# A Nanobody at the Surface of a DUF2218 Protein

The target was a DUF2218 domain-containing protein from Sedimenticola thiotaurini.

Target sequence: MMTVTHIATGTGDIYLKKLCHYFARQVPATYSGTKARIEFPFAPCYIDIDQRQMKISIETDNQDALTEAENRLTEQLARLTQQDASTIRWVRSEPL

Starting nanobody (numbered sequentially, not by an antibody scheme): QVQLQESGGGLVQPGGSLRLSCAASGSTSGISTMGWYRQDPGKGRELVALIALKGLPFYAGSVKGRFTISRDNAKNTVYLEMSSLKPEDTAVYYCNARALIGPFPAERFWGQGTQVTVSS

In silico complex, binder last:
Amino acid sequence: MMTVTHIATGTGDIYLKKLCHYFARQVPATYSGTKARIEFPFAPCYIDIDQRQMKISIETDNQDALTEAENRLTEQLARLTQQDASTIRWVRSEPL
Amino acid sequence: QVQLQESGGGLVQPGGSLRLSCAASGSTSGISTMGWYRQDPGKGRELVALIALKGLPFYAGSVKGRFTISRDNAKNTVYLEMSSLKPEDTAVYYCNARALIGPFPAERFWGQGTQVTVSS
Repeated sequence: MMTVTHIATGTGDIYLKKLCHYFARQVPATYSGTKARIEFPFAPCYIDIDQRQMKISIETDNQDALTEAENRLTEQLARLTQQDASTIRWVRSEPL
Repeated sequence: QVQLQESGGGLVQPGGSLRLSCAASGSTSGISTMGWYRQDPGKGRELVALIALKGLPFYAGSVKGRFTISRDNAKNTVYLEMSSLKPEDTAVYYCNARALIGPFPAERFWGQGTQVTVSS
């Protein structure tokens, strides 16, 4: 099962670095260029940015783990982007 | 190669407590995450709890508030303290370790399992 959010932003590079710095206190987190990887205990989280958006994706077999990741990331994203948490939307999908 | 040895399973009454232990041995230097899965007969393994090297835990919703995971990195050992046990917690509990080796893929290692039975 996979979950993805897209955040419209021109400052994705700043947000990517700040997210990695925050989570690196607790888990391995690395970034290079337009990509980052955060190693949550239950699954890796991938961040990809371009000039107009930041994409964050997680894939795991556990629904509670997806919910936990979505909640933790939403809290930090809302803080970083100064958006209301309710405006950050995650889309879940199952591979066929 | 990593070997995992579980201990601490058994029979307990509803509302009771158990403590599971899992010691890792072998090539343990790359282990980043340890934890516990459980399996009922005829079902897949269900994630119970995980803990990262620096101590960040994760709990499945069905056990959150009742189970506590911890690790002793010096002993390469993970513990699961289970309290307020319910009949639905009855399962074989498997220790799991995840190693980050090079860029990809991460390897996962499994113990042989320990039975936990919650029954009157």

Every structure and binding effect described here was computed, not measured.

## Step 1: L50V/A52G

The predicted effect of L50V/A52G was stronger binding. The starting nanobody had no reliable pose, but with these smaller CDR2 residues one emerged. Val50 packed against Pro41 and Phe42 in a target loop, and Gly52 grazed Pro41. Trimming the side chains may have made room for this hydrophobic loop, though neither swap was tested alone. The variant became the parent sequence, the basis for further swaps.

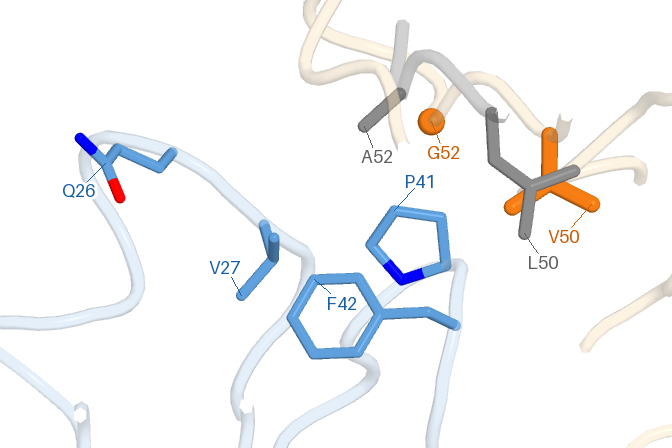
L50V/A52G near target Pro41 and Phe42, with old side chains in gray, new ones in orange and target residues in blue. Only one of the repeated predictions is pictured each time, with dashes for its possible hydrogen bonds; the text goes by what most predictions agree on, which may be fewer bonds.

## Step 2: S32A

With S32A, the binder was predicted to grip the target about as well as before. Its Ser32, in CDR1, had only brushed target Pro28 and Glu39, and alanine made no lasting contact. The hydroxyl apparently contributed little in this pose, and the parent sequence was kept.

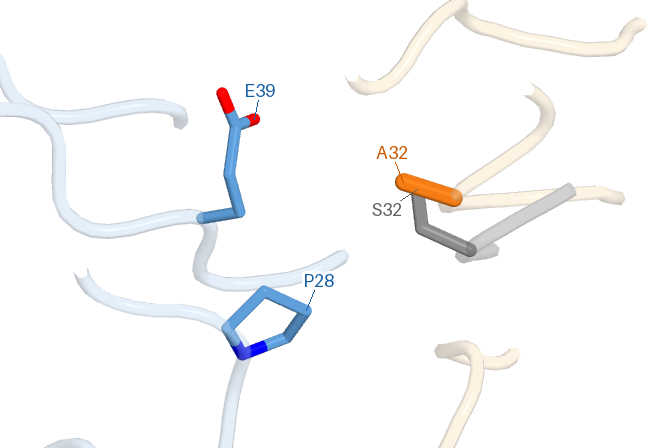
S32A beside target Pro28 and Glu39.

## Step 3: F58H

With the parent sequence as the baseline, F58H sharply lowered predicted affinity. Phe58, in CDR2, had rested against target Phe42 and the helix carrying Asp64, Ala65 and Glu68. With histidine, no dependable pose remained. A smaller, more polar ring was probably a poor cover for the nonpolar surfaces of Phe42 and Ala65, despite the acids nearby. Phenylalanine stayed.

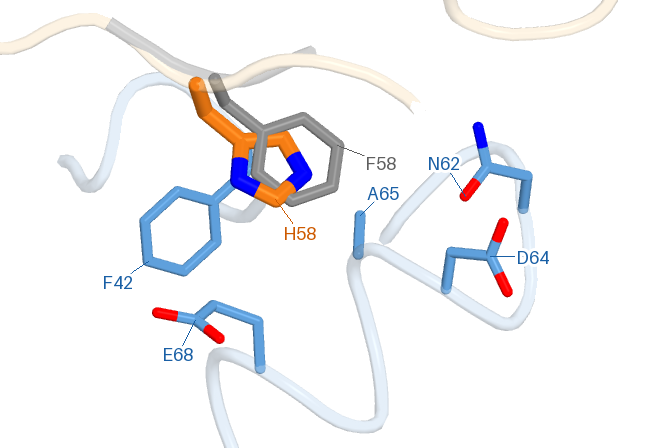
F58H with target Phe42, Asp64, Ala65 and Glu68.

## Step 4: K54E

With K54E in place, predicted binding fell. Lys54, in CDR2, had lain along target Gln26 and hydrogen-bonded to the backbone of Ala24. The glutamate variant could not be placed reliably and was dropped. Lysine can donate a hydrogen bond to a backbone carbonyl and a charged glutamate cannot, which may explain the loss.

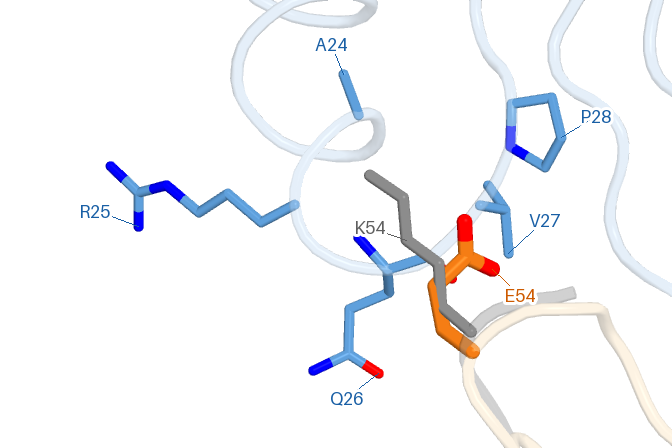
K54E near target Ala24, Arg25 and Gln26.

## Step 5: G102Q/R108K

Against the target, G102Q/R108K made for an essentially unchanged binder in the predictions. In CDR3, Gly102 had formed a backbone hydrogen bond to target Arg37, and Arg108 a salt bridge with target Asp61. Neither replacement held a steady contact, but the binder's Phe104 gained packing against Arg37. Either that compensated or the lost bonds mattered little. The parent sequence was retained.

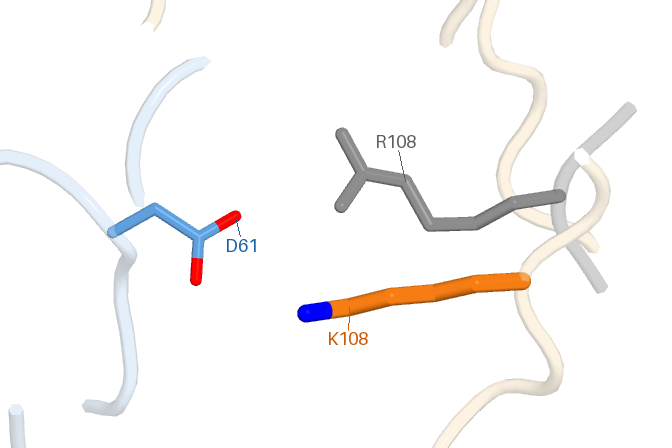
R108K beside target Asp61.

## Step 6: R98I

In short, R98I was predicted to worsen binding. Arg98, in CDR3, had formed a salt bridge with target Glu39 and hydrogen bonds to the backbone of Phe40 and Pro41. Isoleucine offers no charge, no side-chain donor and less reach, which plausibly explains why the pose became uncertain. The swap was discarded.

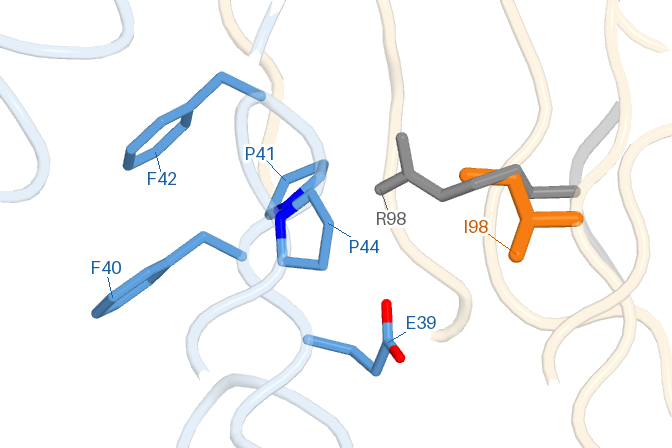
R98I with target Glu39, Phe40 and Pro41.

## Step 7: V50T/R108S

The predicted effect of V50T/R108S was much weaker binding. No credible pose survived, and both swaps were dropped. Threonine resembles valine in shape but brings a hydroxyl to the position that had packed against target Pro41 and Phe42. Serine could not reproduce the salt bridge from Arg108 to target Asp61. That bridge had been lost without an evident net cost in step 5, so suspicion fell on Thr50, though it was not isolated.

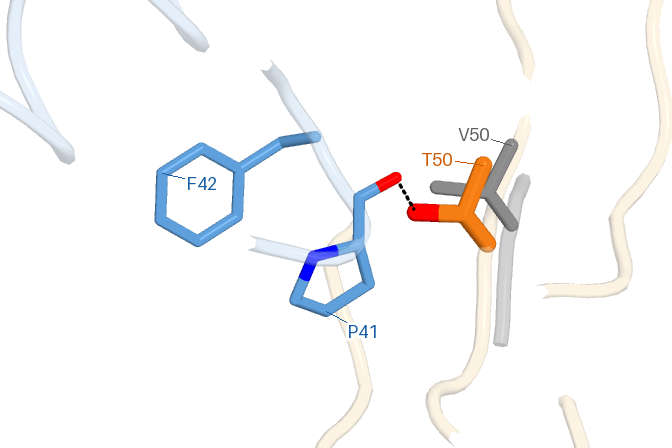
V50T beside target Pro41 and Phe42.

## Step 8: R98Y/F104E

With R98Y/F104E, the binder was expected to grip the target far worse. Tyrosine removed the charge that had paired with target Glu39. Glutamate replaced Phe104, whose backbone had hydrogen-bonded to target Arg37. An acid near that arginine might seem complementary, yet the variant had no trustworthy pose. The blame could not be divided, and neither swap was kept.

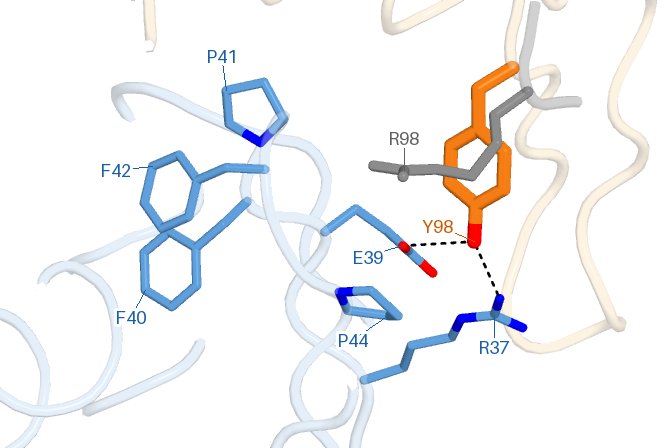
R98Y near target Arg37, Glu39 and Pro41.

## Step 9: F58R/P105Y

Relative to the parent sequence, F58R/P105Y greatly lowered computed affinity. The variant lacked a reliable pose and was set aside. Arginine removed the ring that had packed against target Phe42 and the adjoining helix, while tyrosine added bulk where CDR3 Pro105 had only skimmed target Arg37 and Tyr46. Step 3 suggested that losing Phe58 could be enough, but Tyr105 may have contributed.

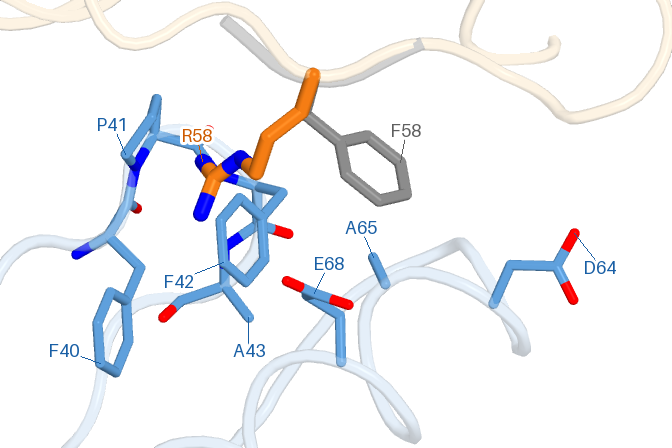
F58R laid onto the parent sequence's pose, with target Phe42, Asp64, Ala65 and Glu68.

## Step 10: P103L

With P103L in place, predicted binding rose steeply. Pro103, in CDR3, had made only glancing contact with target Arg37. Leucine settled against the target strands at Thr30, Ser32, Lys35, Ala36 and Arg37. The gain may have come from this wider packing, or from removing proline, which restricts the backbone and lacks an amide hydrogen. This variant became the parent sequence.

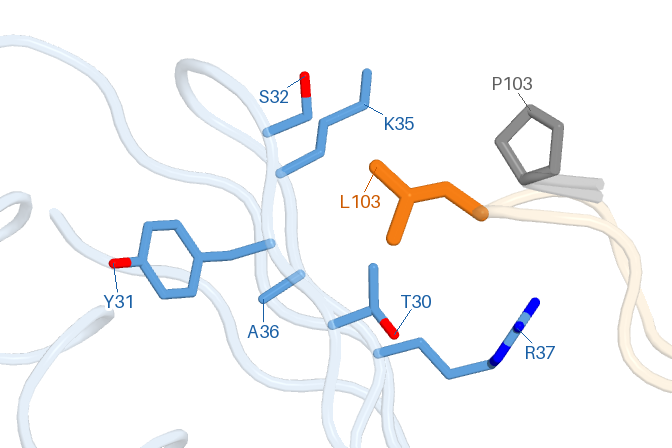
P103L against target Thr30, Ser32, Lys35, Ala36 and Arg37.

## Step 11: L56R

Against the target, L56R made for a much worse binder in the model. Leu56, in CDR2, had packed against target Pro41, whereas arginine sat close to the positively charged target Arg72. Repulsion and lost hydrophobic contact probably both counted. The binder's Lys54 gained a hydrogen bond to the backbone of target Arg25, but its framework Tyr37 lost one to target Asp61. Leucine was retained.

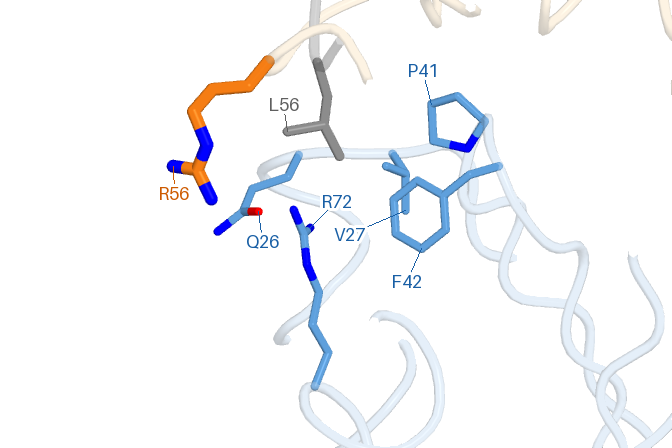
L56R with target Pro41, Phe42 and Arg72.

## Step 12: F58R/P105W

The short version for F58R/P105W was that predicted binding became far worse. Again the Phe58 ring was taken from target Phe42 and the helix, and a large aromatic replaced Pro105, which had lightly touched target Tyr46. No convincing pose was found, and the pair was dropped. The result echoed step 9 without separating the two positions.

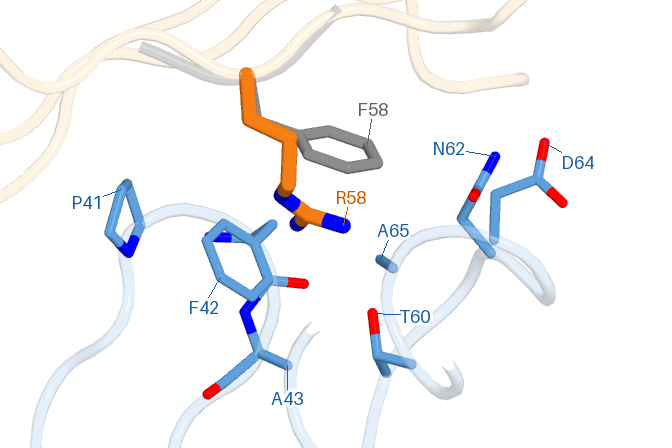
F58R laid onto the parent sequence's pose, near target Phe42, Asp64 and Ala65.

## Step 13: R98Y

The computed effect of R98Y alone was a large loss of binding. A pose remained, but tyrosine merely grazed target Pro44. Gone were arginine's salt bridge with target Glu39, its hydrogen bonds to the backbone of Phe40 and Pro41, and its packing on Pro41. Together with step 6, this suggested that the site favored a long, positively charged side chain over mere bulk. Arg98 stayed.

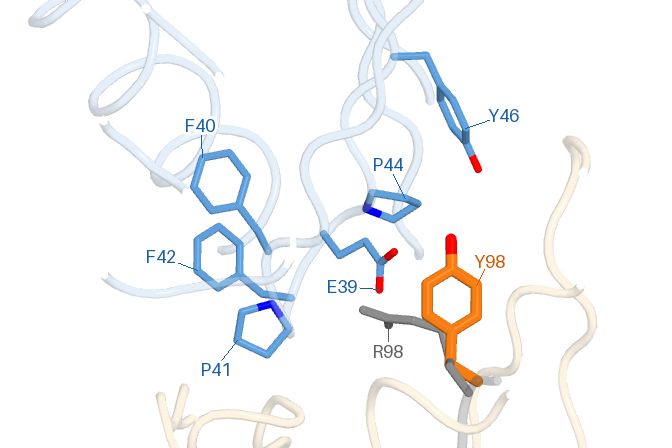
R98Y among target Glu39, Phe40, Pro41 and Pro44.

## Step 14: P105G

With P105G, the binder was predicted to grip the target far better. Proline had scarcely reached target Tyr46, whereas glycine formed a backbone hydrogen bond to target Arg37. Its flexibility probably let CDR3 fit the strand more closely.

Other contacts shifted too. The binder's Ser32 gained packing and a hydrogen bond with target Glu39, and its Lys54 packed against target Val27. Its Arg98 gave up the bonds to the backbone of target Phe40 and Pro41, and its Leu100 left target Pro28. The variant became the parent sequence.

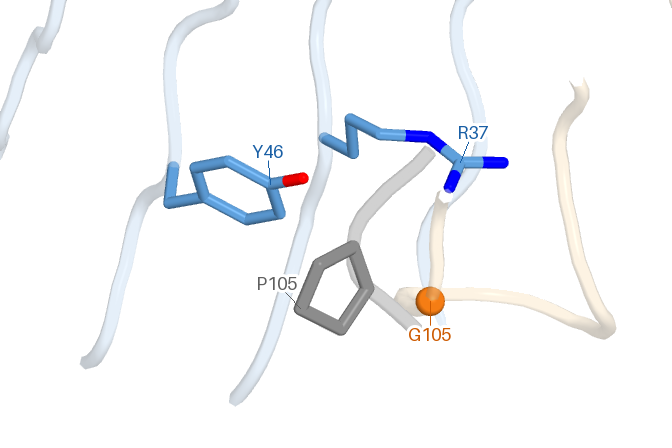
P105G near target Arg37 and Tyr46.

## Step 15: S32A/L53P/P57A/L103N

Compared with the parent sequence, S32A/L53P/P57A/L103N raised predicted affinity. The binder's Ala32 lost serine's hydrogen bond to target Glu39 and only brushed that residue and Pro28. In CDR2, Pro53 packed against target Pro28 as leucine had, and position 57 still had no steady contact.

In CDR3, Asn103 kept leucine's backbone hydrogen bond to target Arg37 and bonded to target Thr30 through its side chain instead of its backbone. The binder's Lys54 lost contact with target Val27, while its Arg98 no longer sat near the like charge of target Arg37. No single swap could be credited, and all four entered the parent sequence.

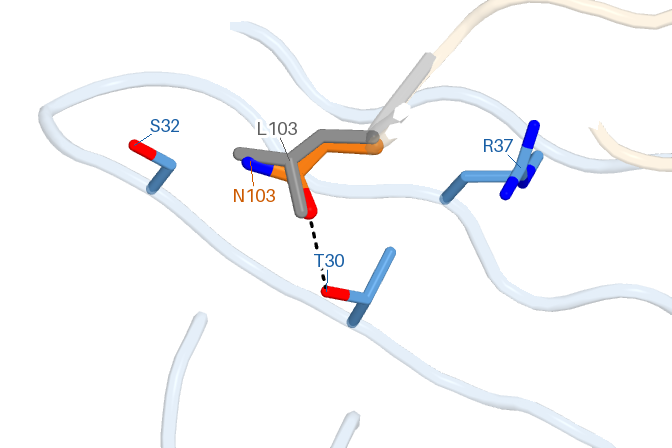
L103N with target Thr30, Ser32 and Arg37.

## Step 16: N103H

With N103H in place, predicted binding stayed about level. Histidine preserved the hydrogen bonds to target Thr30 and Arg37 and added packing against target Ser32. Possibly offsetting this, the binder's Arg98 again approached target Arg37, and its framework Tyr37 and Leu47 lost their contacts with target Asp61 and Asn62, respectively. Asparagine was kept.

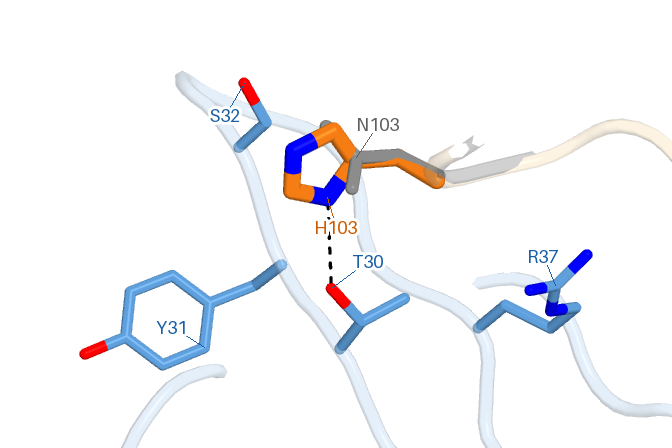
N103H beside target Thr30, Ser32 and Arg37.

## Step 17: K54I/G105Q

Against the target, K54I/G105Q made for a worse binder in the predictions. Ile54 still packed against target Gln26 but lost the hydrogen bond to the Ala24 backbone. Gln105 only grazed target Arg37, without glycine's backbone bond.

The binder's Ala32 and Thr33 gained contacts with target Glu39, but its Arg98 lost packing there, lost a hydrogen bond to target Tyr46 and neared Arg37. Its Leu100 also left that arginine. Either swap could have been responsible, and both were discarded.

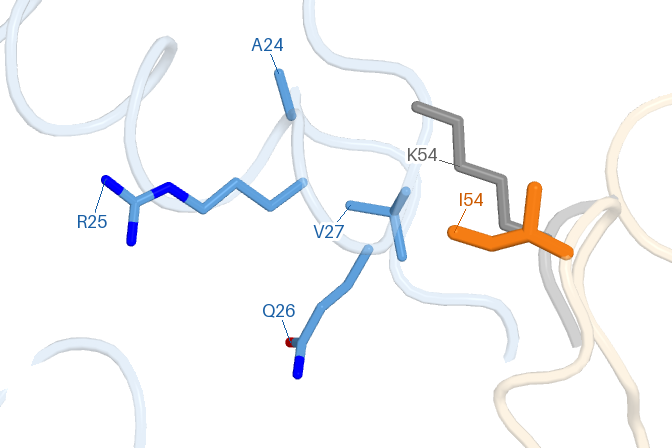
K54I near target Ala24 and Gln26.

## Step 18: T33I

In brief, T33I was expected to weaken binding. Thr33, in CDR1, had packed against target Pro41, and isoleucine reached Glu39 as well. The binder's Asn103 gained a backbone hydrogen bond to target Thr30, but framework Tyr37 and Leu47 lost hold of target Asp61 and Asn62. The larger side chain may have tilted the binder, gaining local contact at the expense of the framework. Threonine stayed.

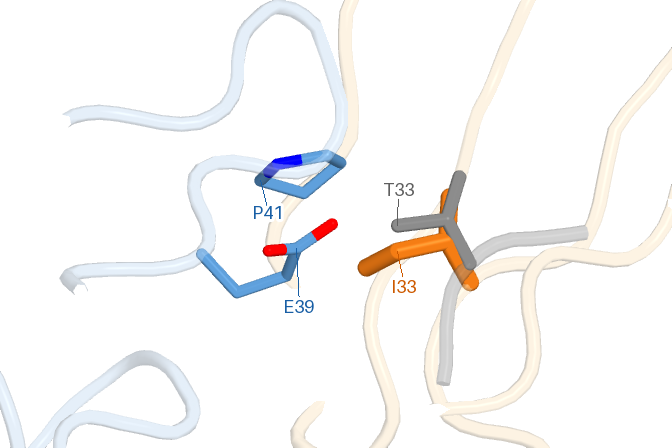
T33I with target Glu39 and Pro41.

## The resulting design

The best design was that of step 15. It carried S32A/L50V/A52G/L53P/P57A/P103N/P105G and was predicted to bind far better than the start, with a confidently modelled interface.

Final sequence: QVQLQESGGGLVQPGGSLRLSCAASGSTSGIATMGWYRQDPGKGRELVAVIGPKGLAFYAGSVKGRFTISRDNAKNTVYLEMSSLKPEDTAVYYCNARALIGNFGAERFWGQGTQVTVSS

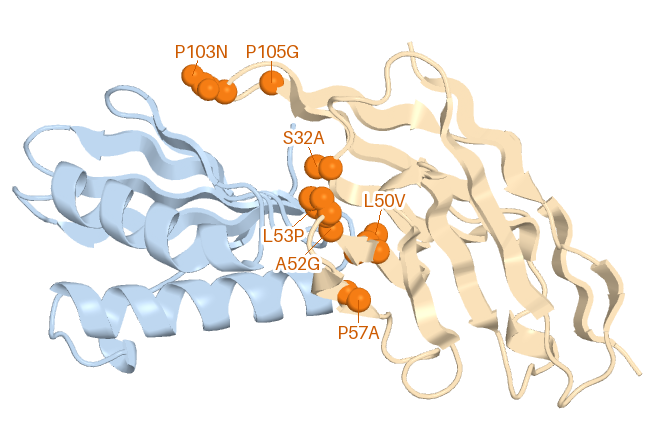
The final complex, with the target in pale blue, the binder in pale orange and side chains that differ from the start as orange spheres.

## What the target favored

The predictions favored hydrophobic cover for the target's Pro41 and Phe42, supplied by the binder's Val50, Leu56 and Phe58, with the modestly sized Thr33 alongside. They also favored two positive side chains on the binder: Arg98 to pair with target Glu39, and Lys54 to donate a hydrogen bond to the backbone of target Ala24.

Along the strand bearing target Arg37, they favored a CDR3 able to form backbone hydrogen bonds. Glycine suited position 105, and leucine, asparagine or histidine served at 103, with Phe104 packing on the strands nearby. Framework contacts from Tyr37 and Leu47 to target Asp61 and Asn62 completed the interface, while the salt bridge from Arg108 seemed less essential.

The predictions argued against proline at binder positions 103 and 105, polar replacements for Phe58, an acid at 54, positive charge at 56 near target Arg72, uncharged bulk at 98 and extra hydrophobic bulk at 33.